# Substitutions at the interface of a nucleotidyltransferase-domain minibinder

The target is a polymerase beta nucleotidyltransferase domain-containing protein from Bacillota: MNTLTKSNKMIVKQIRERMELFESFEQVYLFGSVLNFSTTYNDIDILIIYKEYSSEIGEQFKIIAEELGKVCGSFIDLTALSVEEEKDVVFLKKLKSHYLQMK

The starting binder, 75 residues long: PPPRVRAIQASRRGDLYRLVYRQNGELMVEVRYDARSDELEVEISGEIDEEELREVLRRMYSLLREMVEARRRRQ

In silico complex, binder last:
Amino acid sequence: MNTLTKSNKMIVKQIRERMELFESFEQVYLFGSVLNFSTTYNDIDILIIYKEYSSEIGEQFKIIAEELGKVCGSFIDLTALSVEEEKDVVFLKKLKSHYLQMK
Amino acid sequence: PPPRVRAIQASRRGDLYRLVYRQNGELMVEVRYDARSDELEVEISGEIDEEELREVLRRMYSLLREMVEARRRRQ
């Protein structure tokens, strides 16, 4: 965390204060430029891992878009994989520990 | 103005793969792949500019191929 700018720390805090938006998901991670101290971020990159797709999961993505769009001054880029697809793709491993687990 | 929230979501049920791209929660692109028949369907249901569509489809295809290839290696 010592590598985060004031602006990036505020974004992380805003998301942590709203983790109920992600209650239906198994895991949530931040990654990308928001975690770098030396760059001005352009996007907030979020990885969501969910158990199984349902219409309720789809509706939750809409709610997340609405609520985070209201509070974040940055663009948000979501990647959502099921648990089974994450096992196949190994997205987290490819990030080489450059992520922050939020849930 | 560009969408504030963009999302790619991927899932599979058996041999049927589904990837979805949303802008501000609204469905814009859906990709469905049936690994049994090797058939791919792409549906564009919203207004999306050509440059963004190319980028999104590249990301979605790359993810789809990784999922399909990874499962084939386990069989």

The binder's first strand pairs with the target's strand at I76, L78 and A80, beside a hydrophobic surface that includes F61 and A65. A binder helix lies across target L81 and V89, among the charged residues D77, E85, D88 and K94.

All the complexes here are models, and every binding outcome is predicted rather than measured. Each step changes the parent sequence, meaning the best design so far. Substitutions always refer to the binder.

## 1. N24D

Binder N24, in a loop, only grazes target A65. Would the N24D variant be predicted to bind less well than the parent sequence?

Result: No, about as well, and the parent stays. Aspartate grazes A65 too, so the added charge probably sits too far out to matter.

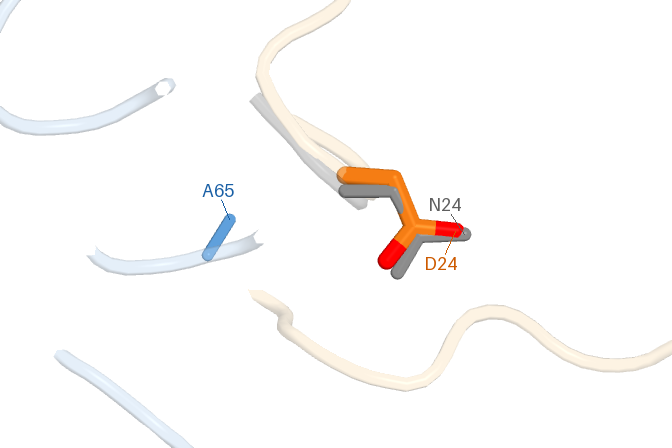
N24D near target A65, with the old side chain gray, the new one orange and target residues blue. The close-ups each come from a single predicted structure, whose polar contacts are dashed; the text counts only contacts that most of the models share.

## 2. R6Y

Binder R6, on the first strand, forms salt bridges with target D43 and D77. Does R6Y compromise predicted binding?

Result: Yes, it does, and it is dropped. Tyrosine keeps the backbone hydrogen bonds to target I76 and L78 and leans on F75, but the salt bridges go. A bulky, uncharged ring may suit these acidic surroundings poorly.

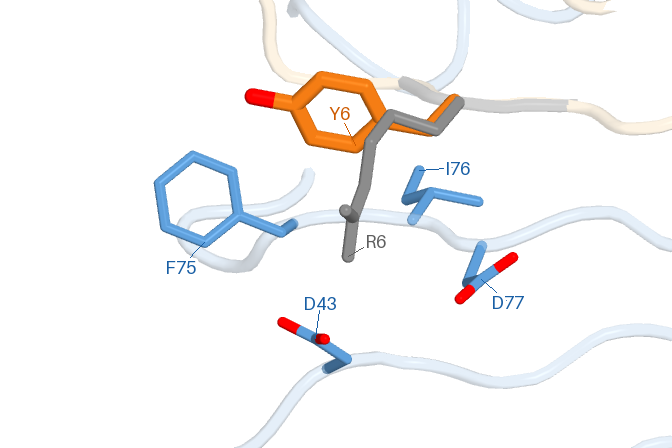
R6Y with target D43, F75, I76 and D77.

## 3. R22Y

Binder R22, on the second strand, just brushes target Y53, G58 and F61. In predicted binding, is R22Y an improvement or a regression?

Result: An improvement, and it becomes the parent sequence. Tyrosine settles against target F61 and K62. Binder A7 also gains contact with F61, while Q9 stops resting against target Y50. The ring probably covers this surface better than a flexible arginine, and it removes a positive charge near K62.

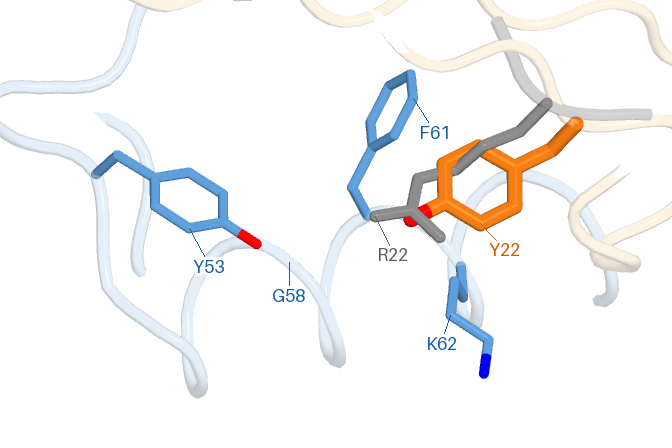
R22Y with target Y53, G58, F61 and K62.

## 4. P3R + E66A

Binder loop residue P3 skims target F75, while helix residue E66 touches V89 and forms a salt bridge with K94. Before we order P3R + E66A, is it expected to hurt binding?

Result: Yes, predicted binding suffers, so neither is kept. R3 lies against target C72 and G73 and hydrogen-bonds to the C72 backbone. A66 still touches V89 but cannot pair with K94. That loss is a plausible cause, though either substitution could be responsible.

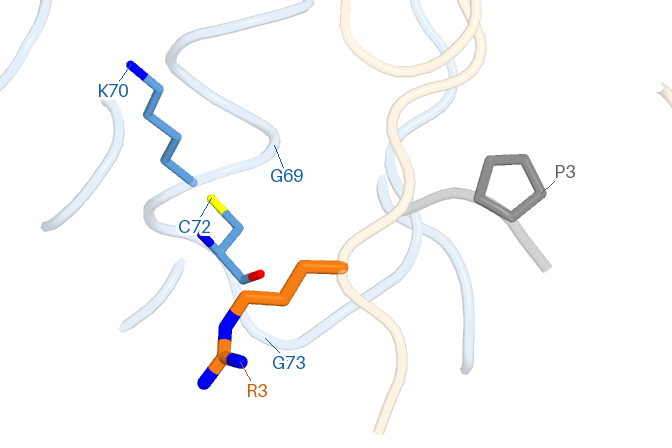
P3R with target G69, K70, C72 and G73, the old binder superimposed on the new pose.

## 5. P3V + R6K

Binder P3 lies lightly on target F75, and R6 pairs with D43 and D77. Would P3V + R6K be predicted to bind less well than the parent?

Result: No, it is predicted to bind better, and both substitutions carry forward. V3 hardly engages F75. K6 keeps the backbone bonds but loses the salt bridges, and binder V5 gains contact with target L68. These contacts do not clearly explain the gain or assign the credit. They do suggest that the salt bridges at position 6 are dispensable, although lysine, unlike tyrosine, preserves the positive charge.

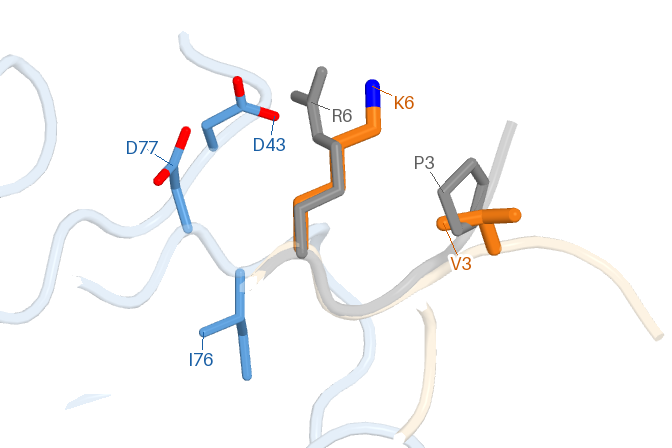
R6K + P3V with target D43, I76 and D77.

## 6. R12Y

Binder R12, on the first strand, forms salt bridges with target E84 and E85. Does R12Y compromise binding in the model?

Result: Yes, severely, and the parent stays. Y12 rests against E85, with a hydrogen bond involving the backbone, but offers no countercharge. Binder L63 and M67 also lose contact with target L81 and V89, respectively. Arginine probably both complements the acidic patch and helps seat the helix.

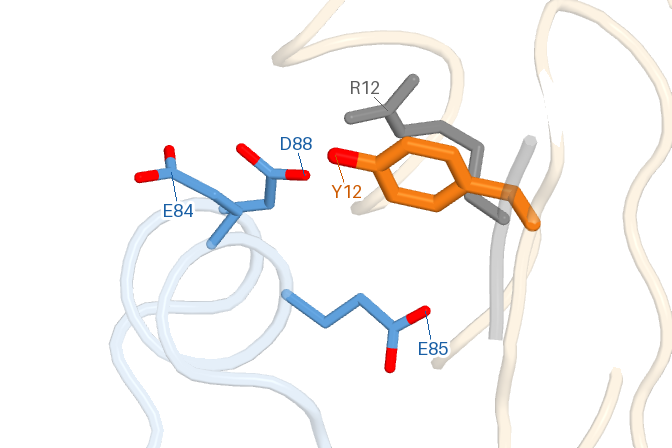
R12Y with target E84, E85 and D88.

## 7. A7W + I8Y

Binder A7 sits against target F61 and L78, and I8 bonds through its backbone to L78 and A80. Is A7W + I8Y a predicted improvement or regression?

Result: A large regression, and both are discarded. W7 reaches target F25, I48, F61, I64, L78 and A80, while Y8 keeps the backbone bonds. However, binder V5 loses target L68 and L78, and binder S11 loses Y53. The added bulk may displace neighboring parts of the strand, though the two substitutions cannot be separated.

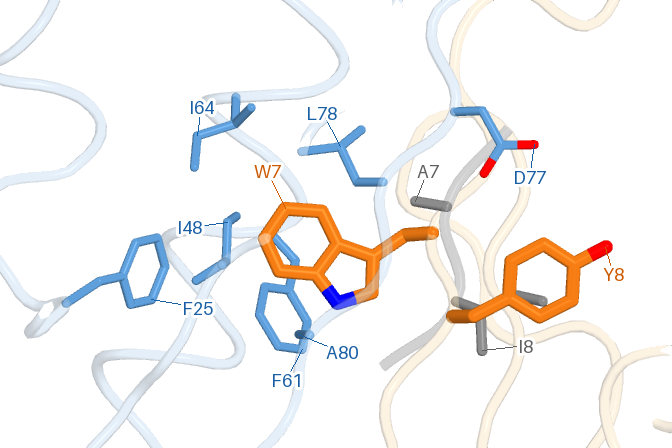
A7W + I8Y with target F25, I48, F61, I64, D77, L78 and A80.

## 8. S45T

Binder S45, in a loop, makes no lasting contact with the target. Before S45T goes on the order sheet, is it predicted to hurt binding?

Result: No, it is essentially neutral, and the parent is unchanged. Threonine also stays clear of the target, so its extra methyl group presumably has little to affect.

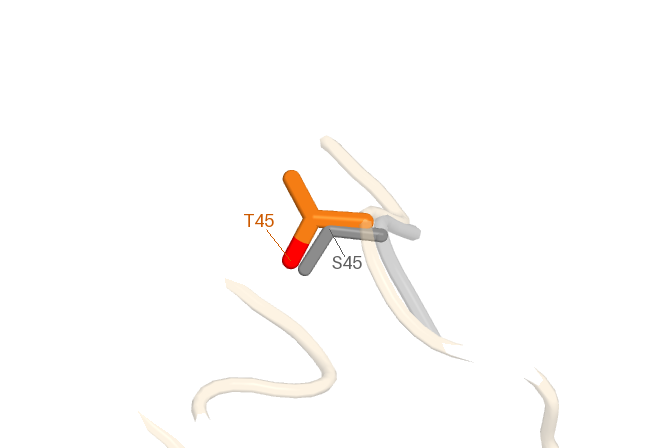
S45T, with no target residue close enough to draw.

## 9. R4M

Binder R4, just before the first strand, touches target G69 and bonds backbone to backbone with I76. Would R4M be expected to bind less well than the parent?

Result: No, about as well, so R4 stays. Methionine retains those contacts and adds target S74 and F75. The backbone bond, which either residue can supply, may be what counts here.

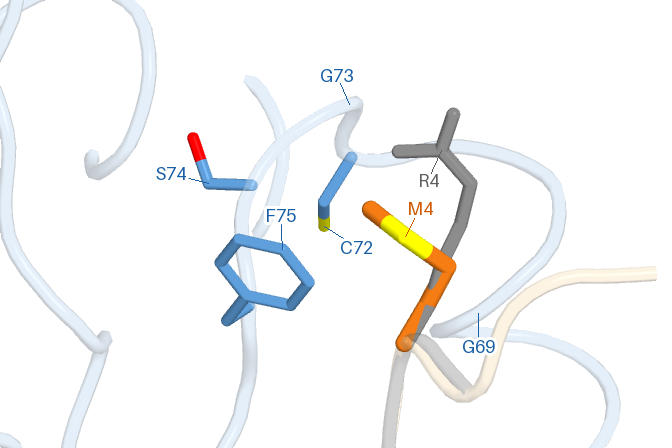
R4M with target G69, C72, G73, S74 and F75.

## 10. R12H + A70E

Binder R12 pairs with target E84 and E85, and helix residue A70 rests against D88. Does R12H + A70E compromise predicted binding?

Result: Yes, badly, and neither is kept. Histidine, shorter and mostly uncharged, hydrogen-bonds to E85 without forming salt bridges. E70 puts an acid against D88, and binder S11 and L63 lose target Y53 and L81, respectively. Step 6 suggests that losing R12 could be enough, but E70 may contribute.

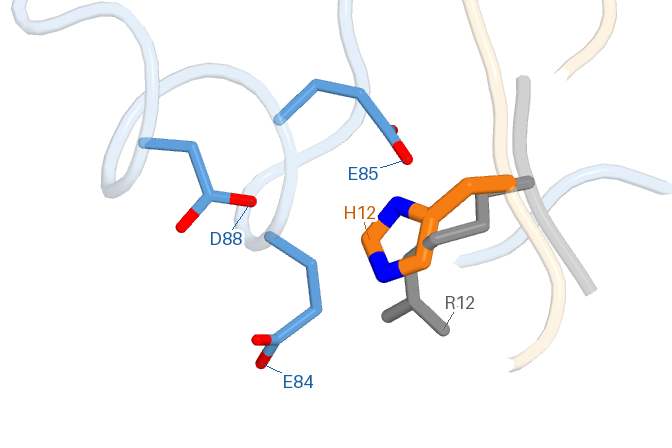
R12H with target E84, E85 and D88.

## 11. R59E + R74E

On the binder helix, R59 forms a salt bridge with target D77, and R74 with D88. In modeled binding, is R59E + R74E an improvement or a regression?

Result: A regression, so the parent stands. E59 has no stable target contact, E74 places a negative charge near D88, and binder R12 loses its link to E84. Reversing charges opposite an acidic surface probably replaces attraction with repulsion, though each substitution's share is unknown.

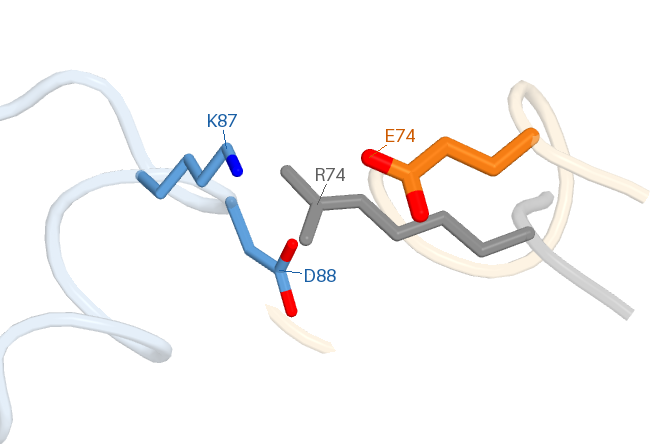
R74E with target K87 and D88.

## 12. R59K + E66I

Binder R59 pairs with target D77, while E66 touches V89 and pairs with K94. Before we order R59K + E66I, is it expected to hurt binding?

Result: Yes, predicted binding weakens, and both are dropped. K59 scarcely reaches D77, and I66 keeps V89 but loses K94. Binder L63 and M67 lose target L81 and V89, although binder R71 gains contact with D88. Lysine may lack the reach or geometry needed at 59, but I66 could also be responsible.

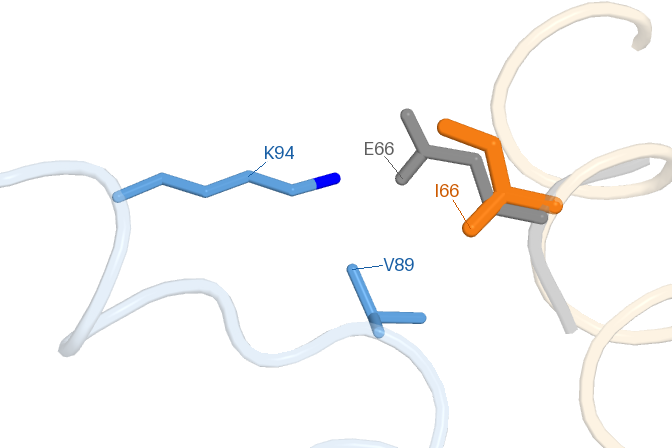
E66I with target V89 and K94.

## 13. R59I

This time only binder R59, the partner of target D77, changes. Would R59I be predicted to bind less well than the parent?

Result: Yes, far less well, and arginine stays. Isoleucine makes no lasting target contact, and binder V5 loses target L68. This substitution isolates position 59 and suggests that its salt bridge is an important anchor.

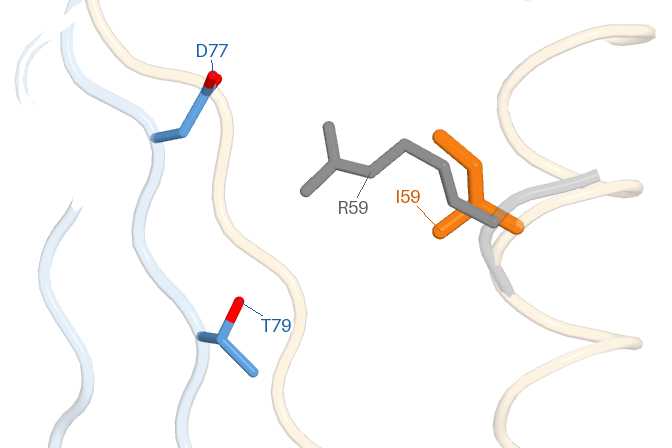
R59I with target D77 and T79.

## 14. V3P + Q9L

Binder V3 brushes target F75. Binder Q9, on the first strand, hydrogen-bonds to Y50 and lies against Y53, F61 and A80. Does V3P + Q9L compromise predicted binding?

Result: It doesn't; it strengthens it, giving a new parent sequence. The restored proline still only brushes F75, but binder P2 gains contact there. L9 gives up the hydrogen bond and keeps Y53, F61 and A80. Leucine plausibly suits this aromatic pocket better than a polar amide does, though the proline may share the credit.

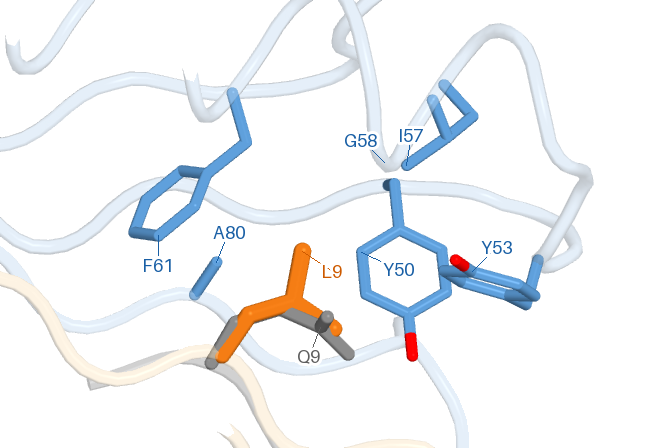
Q9L with target Y50, Y53, I57, G58, F61 and A80.

## 15. R59L + M67T

Binder R59 pairs with target D77, and M67, further along the helix, lies across E85 and V89. Is R59L + M67T a predicted improvement or regression?

Result: A regression, and neither carries forward. L59 makes no persistent contact, and the shorter T67 touches D88 instead of E85 and V89. Salt bridges from binder R12 to E85 and from R71 to E84 also disappear. Losing R59 is a likely contributor, leaving threonine's own effect uncertain.

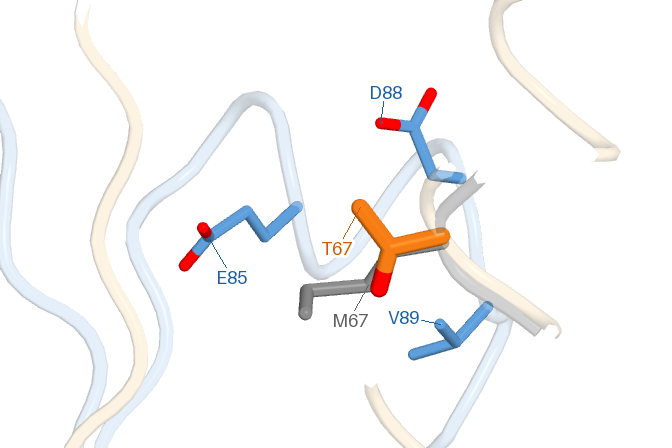
M67T with target E85, D88 and V89.

## 16. V5K + E66K

Binder V5, on the first strand, nestles among target A65, I76 and L78, while E66 touches V89 and pairs with K94. Before V5K + E66K goes on the order sheet, is it predicted to hurt binding?

Result: Yes, greatly, so the parent remains. K5 leaves the hydrophobic pocket and touches G69 instead, and binder P2 and R4 lose contacts with target F75 and G73. K66 keeps V89 but sets a positive charge beside K94. Both the vacated pocket and the repulsion could contribute.

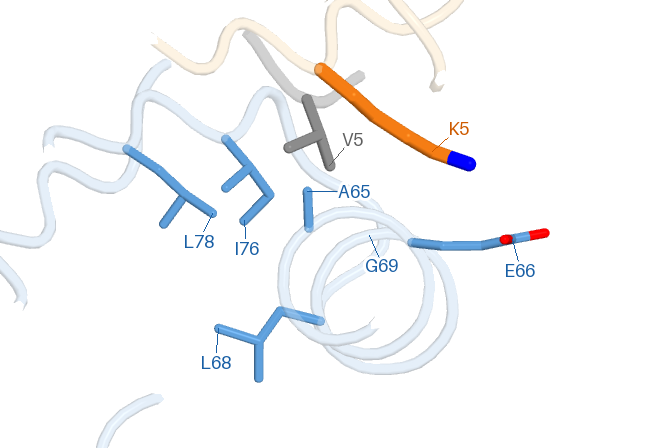
V5K with target A65, E66, L68, G69, I76 and L78.

## 17. A7V

Binder A7 fits against target F61 and L78. Would A7V be expected to bind less well than the parent?

Result: Yes, less well, and alanine stays. Valine touches the same residues, and binder L9 and Y22 gain target Y50 and G58. However, binder V5 loses L78, S11 loses Y53, and R12 loses E84. Even modest extra bulk seems to shift the strand, consistent with step 7.

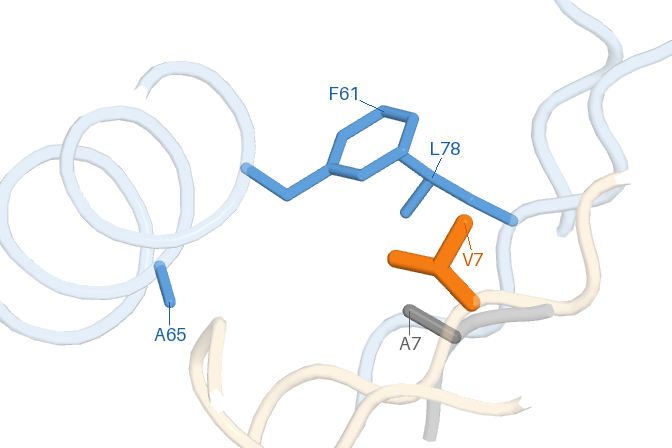
A7V with target F61, A65 and L78.

## What this target wants from a binder

The best design comes from step 14. It differs from the start by R6K + Q9L + R22Y and is predicted to bind far better, with a confidently modeled interface.

Its sequence is: PPPRVKAILASRRGDLYRLVYYQNGELMVEVRYDARSDELEVEISGEIDEEELREVLRRMYSLLREMVEARRRRQ

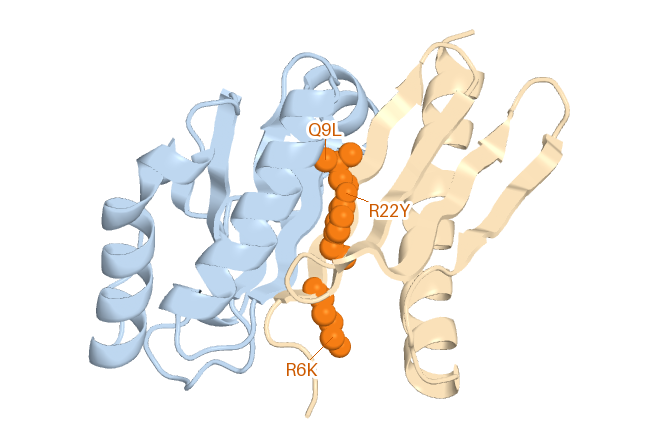
The final complex, with the target pale blue, the binder pale orange and side chains that differ from the start as orange spheres.

The predictions favor a binder strand whose backbone, at positions 4, 6, 8 and 10, pairs with target I76, L78 and A80. The side chains between need to fit closely: a compact hydrophobe such as valine at 5, alanine at 7, and probably leucine at 9. Tyrosine at 22 is favored against target F61 and K62. Position 6 accepts lysine without salt bridges, while tyrosine fares worse.

Around that core, the models favor arginine at 12 for target E84 and E85, and at 59 for D77. Substitutions tested only in pairs give weaker support for keeping binder E66 opposite K94, M67 against V89 and R74 opposite D88. Positions 4, 24 and 45 tolerate the replacements tried.

The predictions argue against extra bulk at 7, a charge in the pocket at 5, like charges facing each other, and giving up the arginines at 12 or 59. New contacts at one position are no guarantee of better predicted binding when its neighbors lose theirs.